The target is an acylphosphatase from Actinomycetes, from a family of small enzymes that hydrolyse acyl phosphates. The binder is an antibody Fv, a heavy and a light variable domain. Residues are numbered sequentially along each chain. Every structure and every binding effect described here is computed, not measured.

Target sequence: MADQSADRPAPSRGCTTGRLLRVSGRVQGVFFRASTQSEAEDLSLTGWVRNTDQGDVEVLIGGQGPAVDALIRWCHRGPEKARVDHVDERGATDEELASLPASGFEIRR

Starting design: VH: QVQLQQPGAEVVKPGASVRLSCKASGYISRDDFFNWVKQRPGQGLEWIGNIYLRDGKTNHNEKFKSKATLTADTSSSTAYMQLSSLTSDDSAVYYCARGTLYMPALNYWGQGTTLTVSS VL: DVQMTQSPASLSVSVGETVTITCRASENINNQLAWYQQKQGKSPQLLVYAAYVLKAGVPSRFSGSGSGTQYSLKINSLQSEDFGSYYCQHYYNAPYTFGSGTKLEIK

In silico complex, binder last:
Amino acid sequence: MADQSADRPAPSRGCTTGRLLRVSGRVQGVFFRASTQSEAEDLSLTGWVRNTDQGDVEVLIGGQGPAVDALIRWCHRGPEKARVDHVDERGATDEELASLPASGFEIRR
Amino acid sequence: QVQLQQPGAEVVKPGASVRLSCKASGYISRDDFFNWVKQRPGQGLEWIGNIYLRDGKTNHNEKFKSKATLTADTSSSTAYMQLSSLTSDDSAVYYCARGTLYMPALNYWGQGTTLTVSS
Amino acid sequence: DVQMTQSPASLSVSVGETVTITCRASENINNQLAWYQQKQGKSPQLLVYAAYVLKAGVPSRFSGSGSGTQYSLKINSLQSEDFGSYYCQHYYNAPYTFGSGTKLEIK
């Protein structure tokens, strides 16, 4: 009935890069999620940030390569009260890329 | 969102000094740089310098190094530029603008202060 | 210090035309270049950073390109709201100098 596949944009439109980060250290309870959202919005990135049950912060980032790289560099420092011990980084899966918000950067639980 | 508030106008006499202010509200990071930009009537943009909030270090365009002194008060999120020994050449609009360590392009601008140096 | 040479100084064009503005840096600036739009009586606003990354909300008819020492801003299908002045700026190392500007006027 619905012909959704015929009108979808081409996959390579806009050269979007997706990365997933796991940030470890003293990173929860220090405004990490709110600060990440603000930095990402300034860089015109889409994605989300959440706290994990293991005490880490997880960040899914989508956007243009230079903007993604800038947010990753910021995550190595974090907000003033954070102590970032490690940033584990990998490419986003196809499912993760498909799940990126259409616009904006979200805080998730 | 960041907003940068500047006074609209300042009128001063030649030879005096003036201190222009730029108050930031919204999200402020210690890795922000506050930049100052001059524009004479009908002219282009001139970068004066900036100040890094984390440590207060400054960079200047050499042309303005003796004219402009840049400071910041992190507790009030306010950047200052003092202009000394004013002449009519200093009459211009002065903008403050924000960039960061990670993306230094100027993504937020104040509305500018129009400085008039009148004899 | 890096010097920026921007051209042309002015353009008189009609709505719907395609415009290209160029900036040349005196040395390699490694894509650390921004483009700003300034409408008459207003503050400049960022359009493009990192030579080609559009700021959110900037129409897709704007595009940045270039590398090394040569960079361009292109405006396809120019609209009435696009008239004003355009400036490049490098942020490779201080001083972060601007180009001299391009005034885009209605023909």

The starting design sits across two target helices and the loops beside them. On the heavy chain, Y27 in CDR-H1 rests against target S35, S38 and E39 and hydrogen-bonds to E39. Three salt bridges surround it: heavy R30 with target E80, heavy D31 with target R77, and heavy R98 with target D42. In CDR-H3, Y102 lies along target R73 and W74, M103 covers target L43, and Y108 meets target D42. Heavy R54, in CDR-H2, lies against target R77 despite their like charges.

The light chain adds a mostly greasy patch. Y49 covers target L43 and its side chain hydrogen-bonds to that residue's backbone. A50, Y52 and V53 gather around target P66, and the backbone of A56 hydrogen-bonds to target S44.

## Heavy M103W

Heavy M103 sits in CDR-H3, against target L43. What happens if this flexible, greasy side chain becomes a large aromatic one? The result is a large predicted loss, so the parent stays as it is. Methionine's contact with target L43 has no dependable replacement, because the model finds no pose it trusts for the variant. Tryptophan is greasy too, so its extra bulk is the likelier problem.

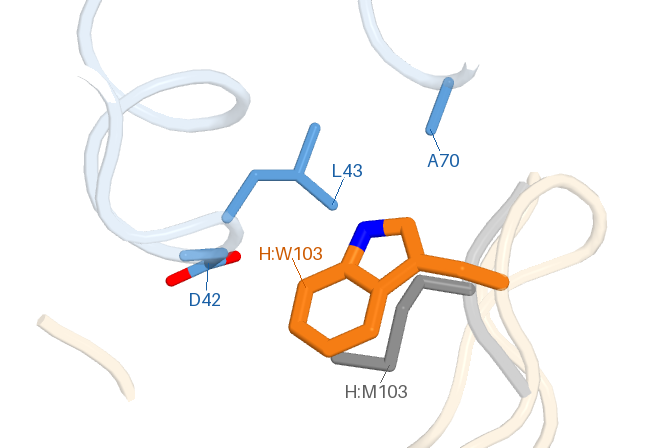
Close-up of heavy M103W laid onto the earlier design's pose, with the old side chain gray, the new one orange and target D42, L43 and A70 blue. Throughout, dashed lines are the polar contacts of just the one model drawn; the text goes by what most predictions agree on, which may be fewer bonds.

## Heavy F33Y

Heavy F33 is in CDR-H1 but holds no steady contact with the target. Can adding a single hydroxyl there matter? In the model it matters a great deal: the interaction gets far stronger, and F33Y is carried forward into the new parent. Y33 makes no steady target contact either, though the predicted pose shifts. The contacts don't explain the gain. An indirect effect through the loop or the pose is possible, but unproven.

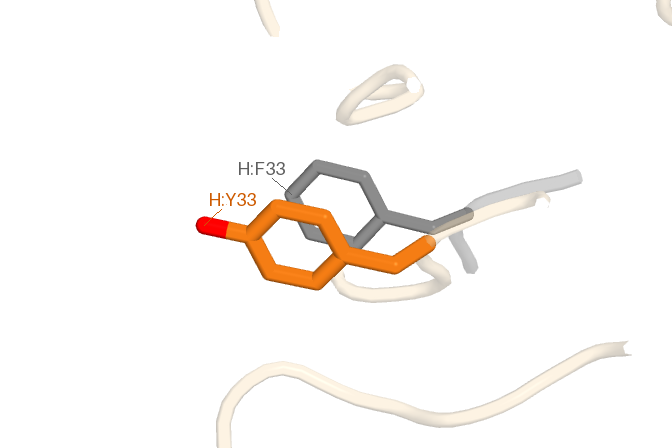
Close-up of heavy F33Y, where no target residue is close enough to be drawn.

## Heavy R54Q, R98Y and N107K with light Y49V

This variant touches both chains. How does the parent fare when R54 in CDR-H2 becomes glutamine, R98 and N107 in CDR-H3 become tyrosine and lysine, and light Y49, a framework residue, becomes valine? The modelled interaction gets much weaker, and all four substitutions are dropped. At stake are the R98 salt bridge with target D42, the Y49 hydrogen bond and contact at target L43, and R54's contact with target R77. No reliable pose shows what replaces them. Losing the charge at 98 and the hydroxyl at 49 probably hurts, but the four effects can't be separated.

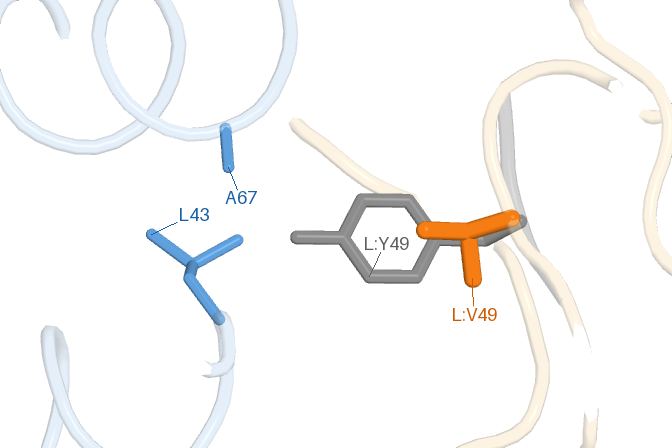
Close-up of light Y49V laid onto the earlier design's pose, with target L43 and A67.

## Heavy Y27R, S29T and R54G with light V53W

Now CDR-H1 changes twice, with Y27R and S29T, alongside R54G in CDR-H2 and V53W in light CDR-L2. Does the parent tolerate the set? It does not: the predicted loss is large, and the parent is kept. Y27 had held target S35, S38 and E39, while V53 had nestled against target Q64 and P66. The variant yields no pose worth trusting. Arginine could in principle pair with target E39, so charge alone doesn't account for the result, and no single substitution can be blamed.

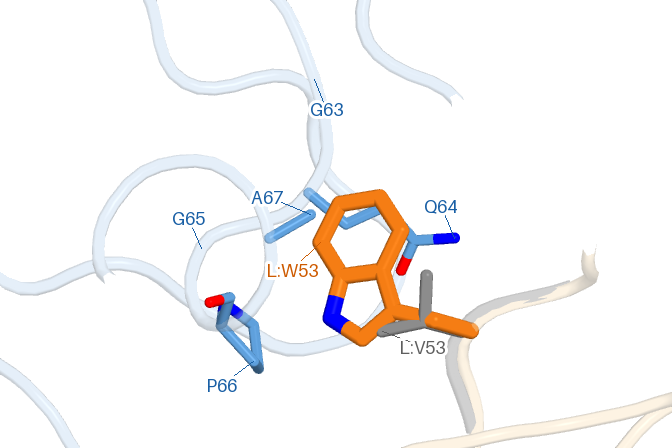
Close-up of light V53W laid onto the earlier design's pose, with target G63, Q64, G65, P66 and A67.

## Heavy R54Y and R98H with light Y49W and A56S

What if two heavy arginines become aromatic, through R54Y and R98H, while the light chain takes Y49W and A56S? The modelled interaction gets weaker, though less drastically than in the previous variant, and the parent stands. Here a pose does emerge, shifted from the old one. Y54 and H98 reach nothing steadily, so the salt bridge to target D42 is gone. W49 still covers target L43 and adds A67, but has no hydrogen bond. S56 keeps the backbone bond to target S44. Heavy R30 also swaps its salt bridge with target E80 for a crowded spot beside R77. Lost charge pairing is a plausible cause.

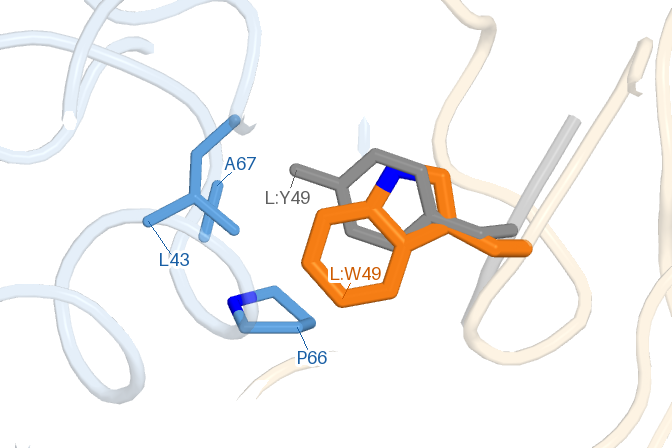
Close-up of light Y49W, with target L43, P66 and A67.

## Heavy Y27I, R30F, R98Y and Y102I

Can greasy and aromatic side chains stand in for polar ones across the heavy chain? This variant combines Y27I and R30F in CDR-H1 with R98Y and Y102I in CDR-H3. A large predicted loss follows, and nothing is carried forward. The parent had two salt bridges here, R30 with target E80 and R98 with target D42, plus tyrosine hydrogen bonds to target E39 and R77. None of the replacements can form a salt bridge, which probably weakens the hold on this charged surface. The model offers no dependable pose to check that against.

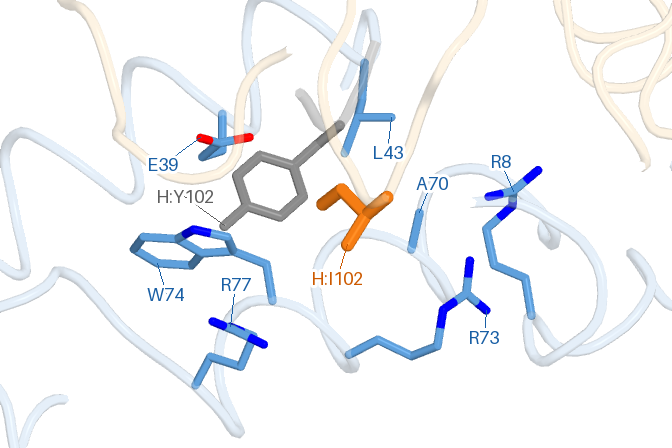
Close-up of heavy Y102I, with target R8, E39, L43, A70, R73, W74 and R77.

## Heavy R30S and N107W with light A50T and Y52F

Heavy R30 becomes serine in CDR-H1 and N107 tryptophan in CDR-H3, while light A50 and Y52, both in CDR-L2, become threonine and phenylalanine. Is this mixture easier to absorb? The modelled interaction gets much weaker again, and the parent is unchanged. R30 had paired with target E80, N107 only grazed target D42, and the two light residues lay against target P66, with Y52 also reaching R13 and Q64. Serine can't replace arginine's charge, a likely part of the cost, but without a settled pose the shares remain unknown.

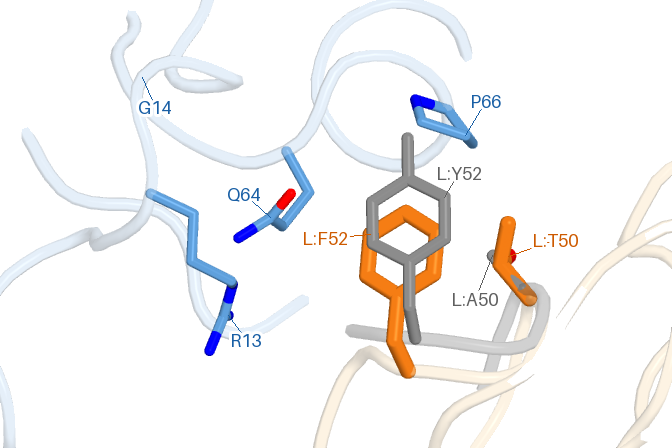
Close-up of light Y52F and A50T, with target R13, G14, Q64 and P66.

## Heavy D31H, R98K and Y102D with light Y49D

What does rearranging charge do? D31H in CDR-H1 removes an acid, R98K in CDR-H3 swaps one base for another, and heavy Y102D and light Y49D introduce new acids. The outcome is a large predicted loss, leaving the parent in place. The binder takes up a different pose. H31 now lies on target L43 instead of pairing with R77, K98 and D49 hold nothing steadily, and D102 just brushes target S44 and Q64. Small, charged aspartate is probably a poor substitute for tyrosine's broad aromatic surface, though all four changes act together.

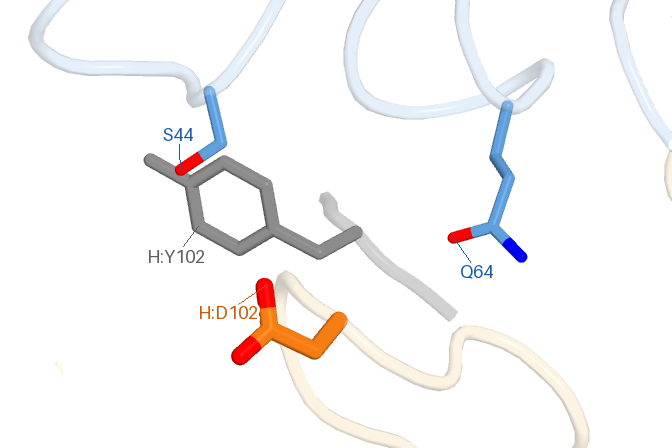
Close-up of heavy Y102D, with the old binder laid onto the new pose and target S44 and Q64 shown.

## Heavy R30L and D32N with light K55R and A94L

Here CDR-H1 gives up two charges through R30L and D32N, while the light chain takes K55R in CDR-L2 and A94L in CDR-L3. Which way does the balance tip? This is a clear predicted gain, and all four substitutions join the parent. L30 still touches target E80 but can't pair with it. Instead, heavy R54 forms a salt bridge with E80, giving up its contact with target R77, and Y108 loses its hold on D42. Positions 32 and 94 touch nothing steadily, and 55 only skims target S44 before and after. Removing R30 may free E80 for R54, but the gain belongs to the group.

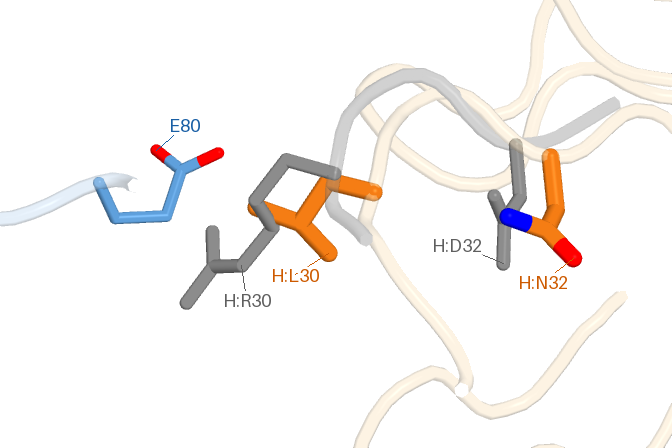
Close-up of heavy R30L and D32N, with target E80.

## Heavy R54Y

With R54 now paired to target E80, what does tyrosine do at this CDR-H2 position on its own? It brings a large predicted loss, and R54 stays in the parent. Y54 makes no steady contact, and the pose shifts. Y108 regains a hydrogen bond to target D42, but heavy D31 ends up near E39, acid beside acid. Tyrosine carries no positive charge to pair with E80, a likely reason for the loss.

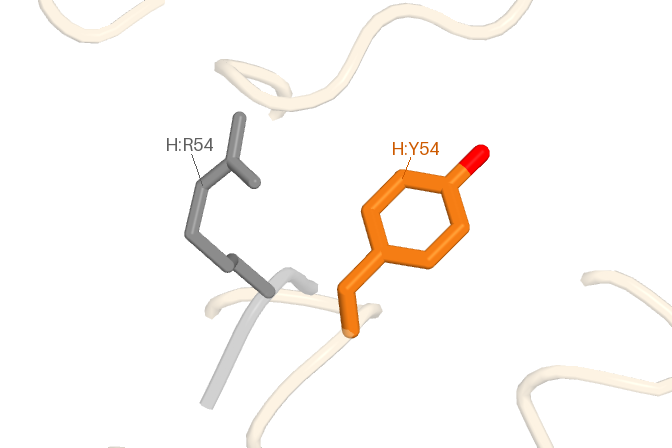
Close-up of heavy R54Y, with the old binder laid onto the new pose and no target residue close enough to be drawn.

## Heavy L30R, L101E and N107D with light R55K

Two positions return to their original residues, heavy L30R and light R55K, while CDR-H3 gains two acids, L101E and N107D. Does the parent hold? The modelled interaction gets far weaker, and none of these is kept. L30 had touched target E80, N107 and R55 made only slight contacts, and L101 made none that lasted. No trustworthy pose emerges. An acid at 107 would sit near target D42, where like charges may repel, but the reversals could contribute too.

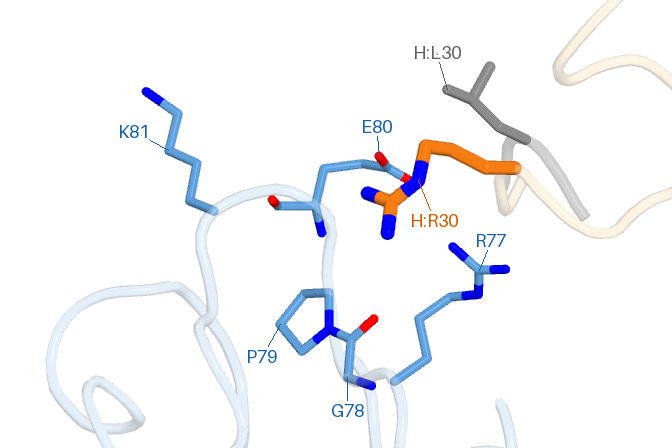
Close-up of heavy L30R laid onto the earlier design's pose, with target R77, G78, P79, E80 and K81.

## Heavy Y27P and N107S with light Y49W and Y52D

How much does the parent depend on its tyrosines? Three change here, through heavy Y27P and light Y49W and Y52D, together with heavy N107S. The predicted loss is large, and the parent remains. Those tyrosines had covered target S35, S38 and E39 from the heavy chain, and L43, G14, Q64 and P66 from the light. Proline and aspartate lack an aromatic ring, which probably costs contact, but the model gives no firm pose and can't divide the blame.

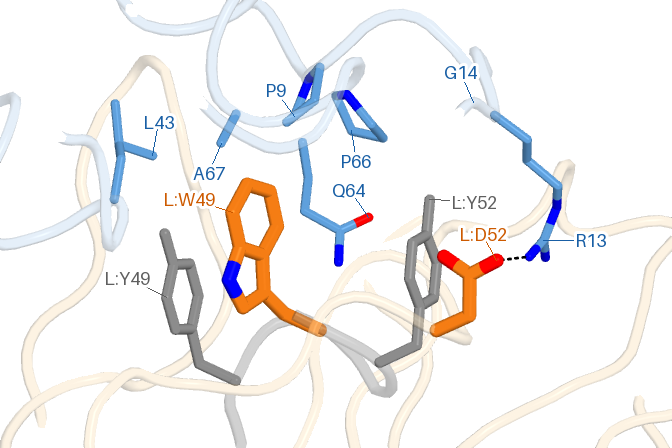
Close-up of light Y52D and Y49W, with target P9, R13, G14, L43, Q64, P66 and A67.

## Heavy Y27V, Y102D and Y108L with light Y49N

Suppose four tyrosines go at once: heavy Y27V in CDR-H1, heavy Y102D and Y108L in CDR-H3, and light Y49N in the framework. What remains? Much less, by prediction: the modelled interaction weakens greatly, and the parent is retained. Y27, Y102 and Y49 had each combined surface contact with a hydrogen bond, while Y108 now only grazed target D42. None of the replacements offers both a ring and a hydroxyl, a reasonable explanation for the set as a whole. Again, no pose is reliable.

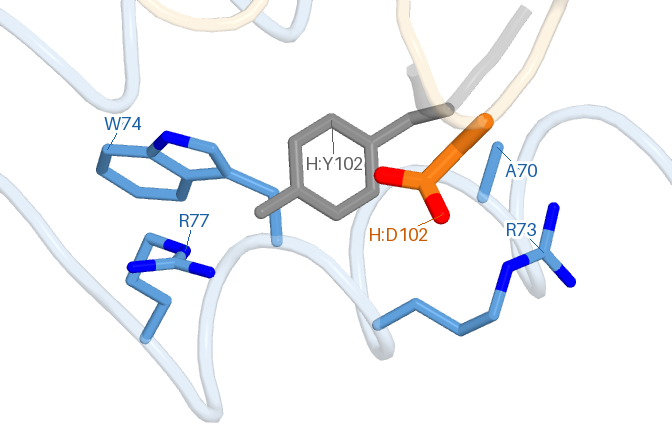
Close-up of heavy Y102D laid onto the earlier design's pose, with target A70, R73, W74 and R77.

## Heavy R54D and N107S with light Y49E and Y52R

Can charges be reversed or newly placed around the edge? R54D flips a base to an acid in CDR-H2, light Y49E and Y52R put charges where tyrosines were, and N107S trims CDR-H3. The answer is a large predicted loss, with the parent untouched. R54 had been paired with target E80, and an aspartate there would face like charge, a probable penalty. Charged residues also replace the tyrosines over target L43 and P66, but no dependable pose reveals their new surroundings.

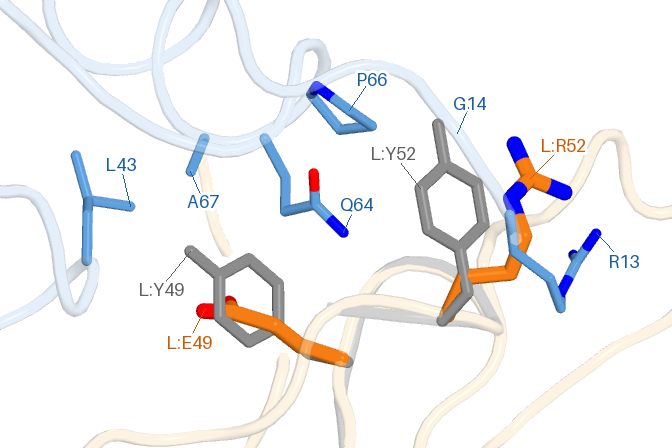
Close-up of light Y52R and Y49E laid onto the earlier design's pose, with target R13, G14, L43, Q64, P66 and A67.

## Light V53T

Valine and threonine are close in size, so does the swap matter at light position 53 in CDR-L2? It does in the model: the predicted loss is large, and V53 stays. T53 gains a hydrogen bond to target Q64 yet loses its contact with P66. Light Y52 also lets go of Q64, while heavy R54 moves back against R77. The more polar side chain probably suits the proline less well, and the new hydrogen bond doesn't make up for it.

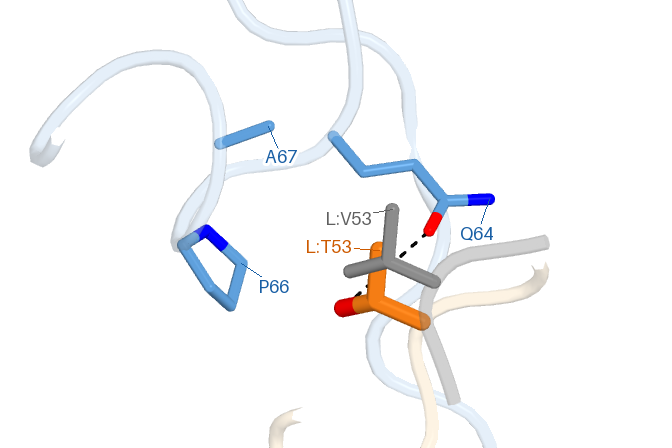
Close-up of light V53T, with target Q64, P66 and A67.

## Heavy Y27D, S29A, R54N and Y102F

This variant combines Y27D and S29A in CDR-H1, R54N in CDR-H2 and Y102F in CDR-H3. Is keeping the ring at 102 enough to steady the rest? It is not, since the predicted loss is large and the parent carries through unchanged. Phenylalanine lacks the hydroxyl of Y102, which had hydrogen-bonded to target R77. D27 would sit near target E39, and N54 can't form a salt bridge with E80. Each could plausibly hurt, but the model reaches no confident arrangement and the effects stay entangled.

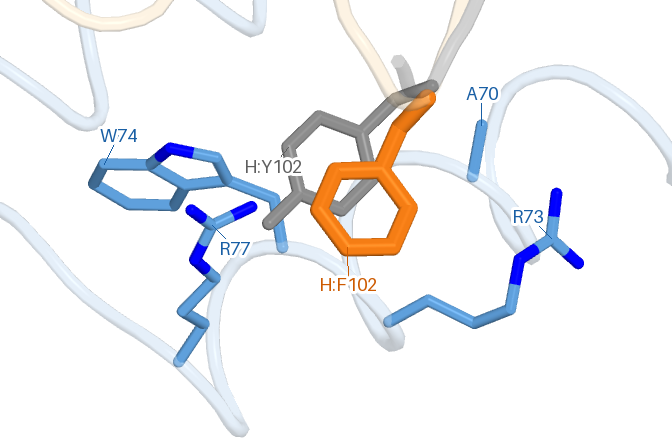
Close-up of heavy Y102F, with target A70, R73, W74 and R77.

## The final design

The overall best is the parent that emerged from the ninth variant. It carries heavy R30L, D32N and F33Y with light K55R and A94L, and its predicted interaction is far stronger than the starting design's.

Final design: VH: QVQLQQPGAEVVKPGASVRLSCKASGYISLDNYFNWVKQRPGQGLEWIGNIYLRDGKTNHNEKFKSKATLTADTSSSTAYMQLSSLTSDDSAVYYCARGTLYMPALNYWGQGTTLTVSS VL: DVQMTQSPASLSVSVGETVTITCRASENINNQLAWYQQKQGKSPQLLVYAAYVLRAGVPSRFSGSGSGTQYSLKINSLQSEDFGSYYCQHYYNLPYTFGSGTKLEIK

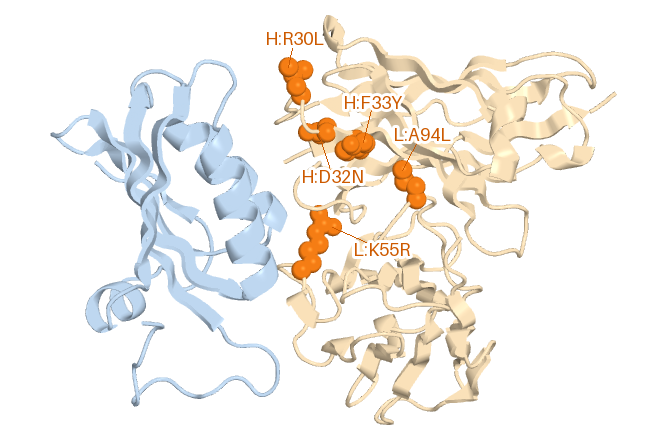
The whole final complex, with the target pale blue, the binder pale orange and the side chains that differ from the start shown as orange spheres.

## What this target wants from a binder

The predictions favor a binder that matches charge at the rim and lays tyrosines and small greasy side chains over the helices. The clearest lessons come from single substitutions. Heavy 54 favors arginine, which pairs with target E80; tyrosine alone costs a great deal. Light 53 favors valine against target P66 over threonine, and heavy 103 favors methionine on L43 over bulky tryptophan. Heavy 33 favors tyrosine, for reasons the contacts don't show.

Other lessons are less certain, because the substitutions came in groups. Heavy Y27 and Y102 and light Y49 and Y52 were never replaced without a predicted loss, so an aromatic ring with a hydroxyl looks like the safe choice. Heavy R98 and D31 seem worth keeping for their salt bridges with target D42 and R77. At heavy 30, leucine belongs to a group that gained, while serine and phenylalanine appear only in groups that lost.

Avoid placing acids near target D42, E39 or E80, trading the tyrosines for small or charged residues, and assuming that one new hydrogen bond will repay a lost greasy contact.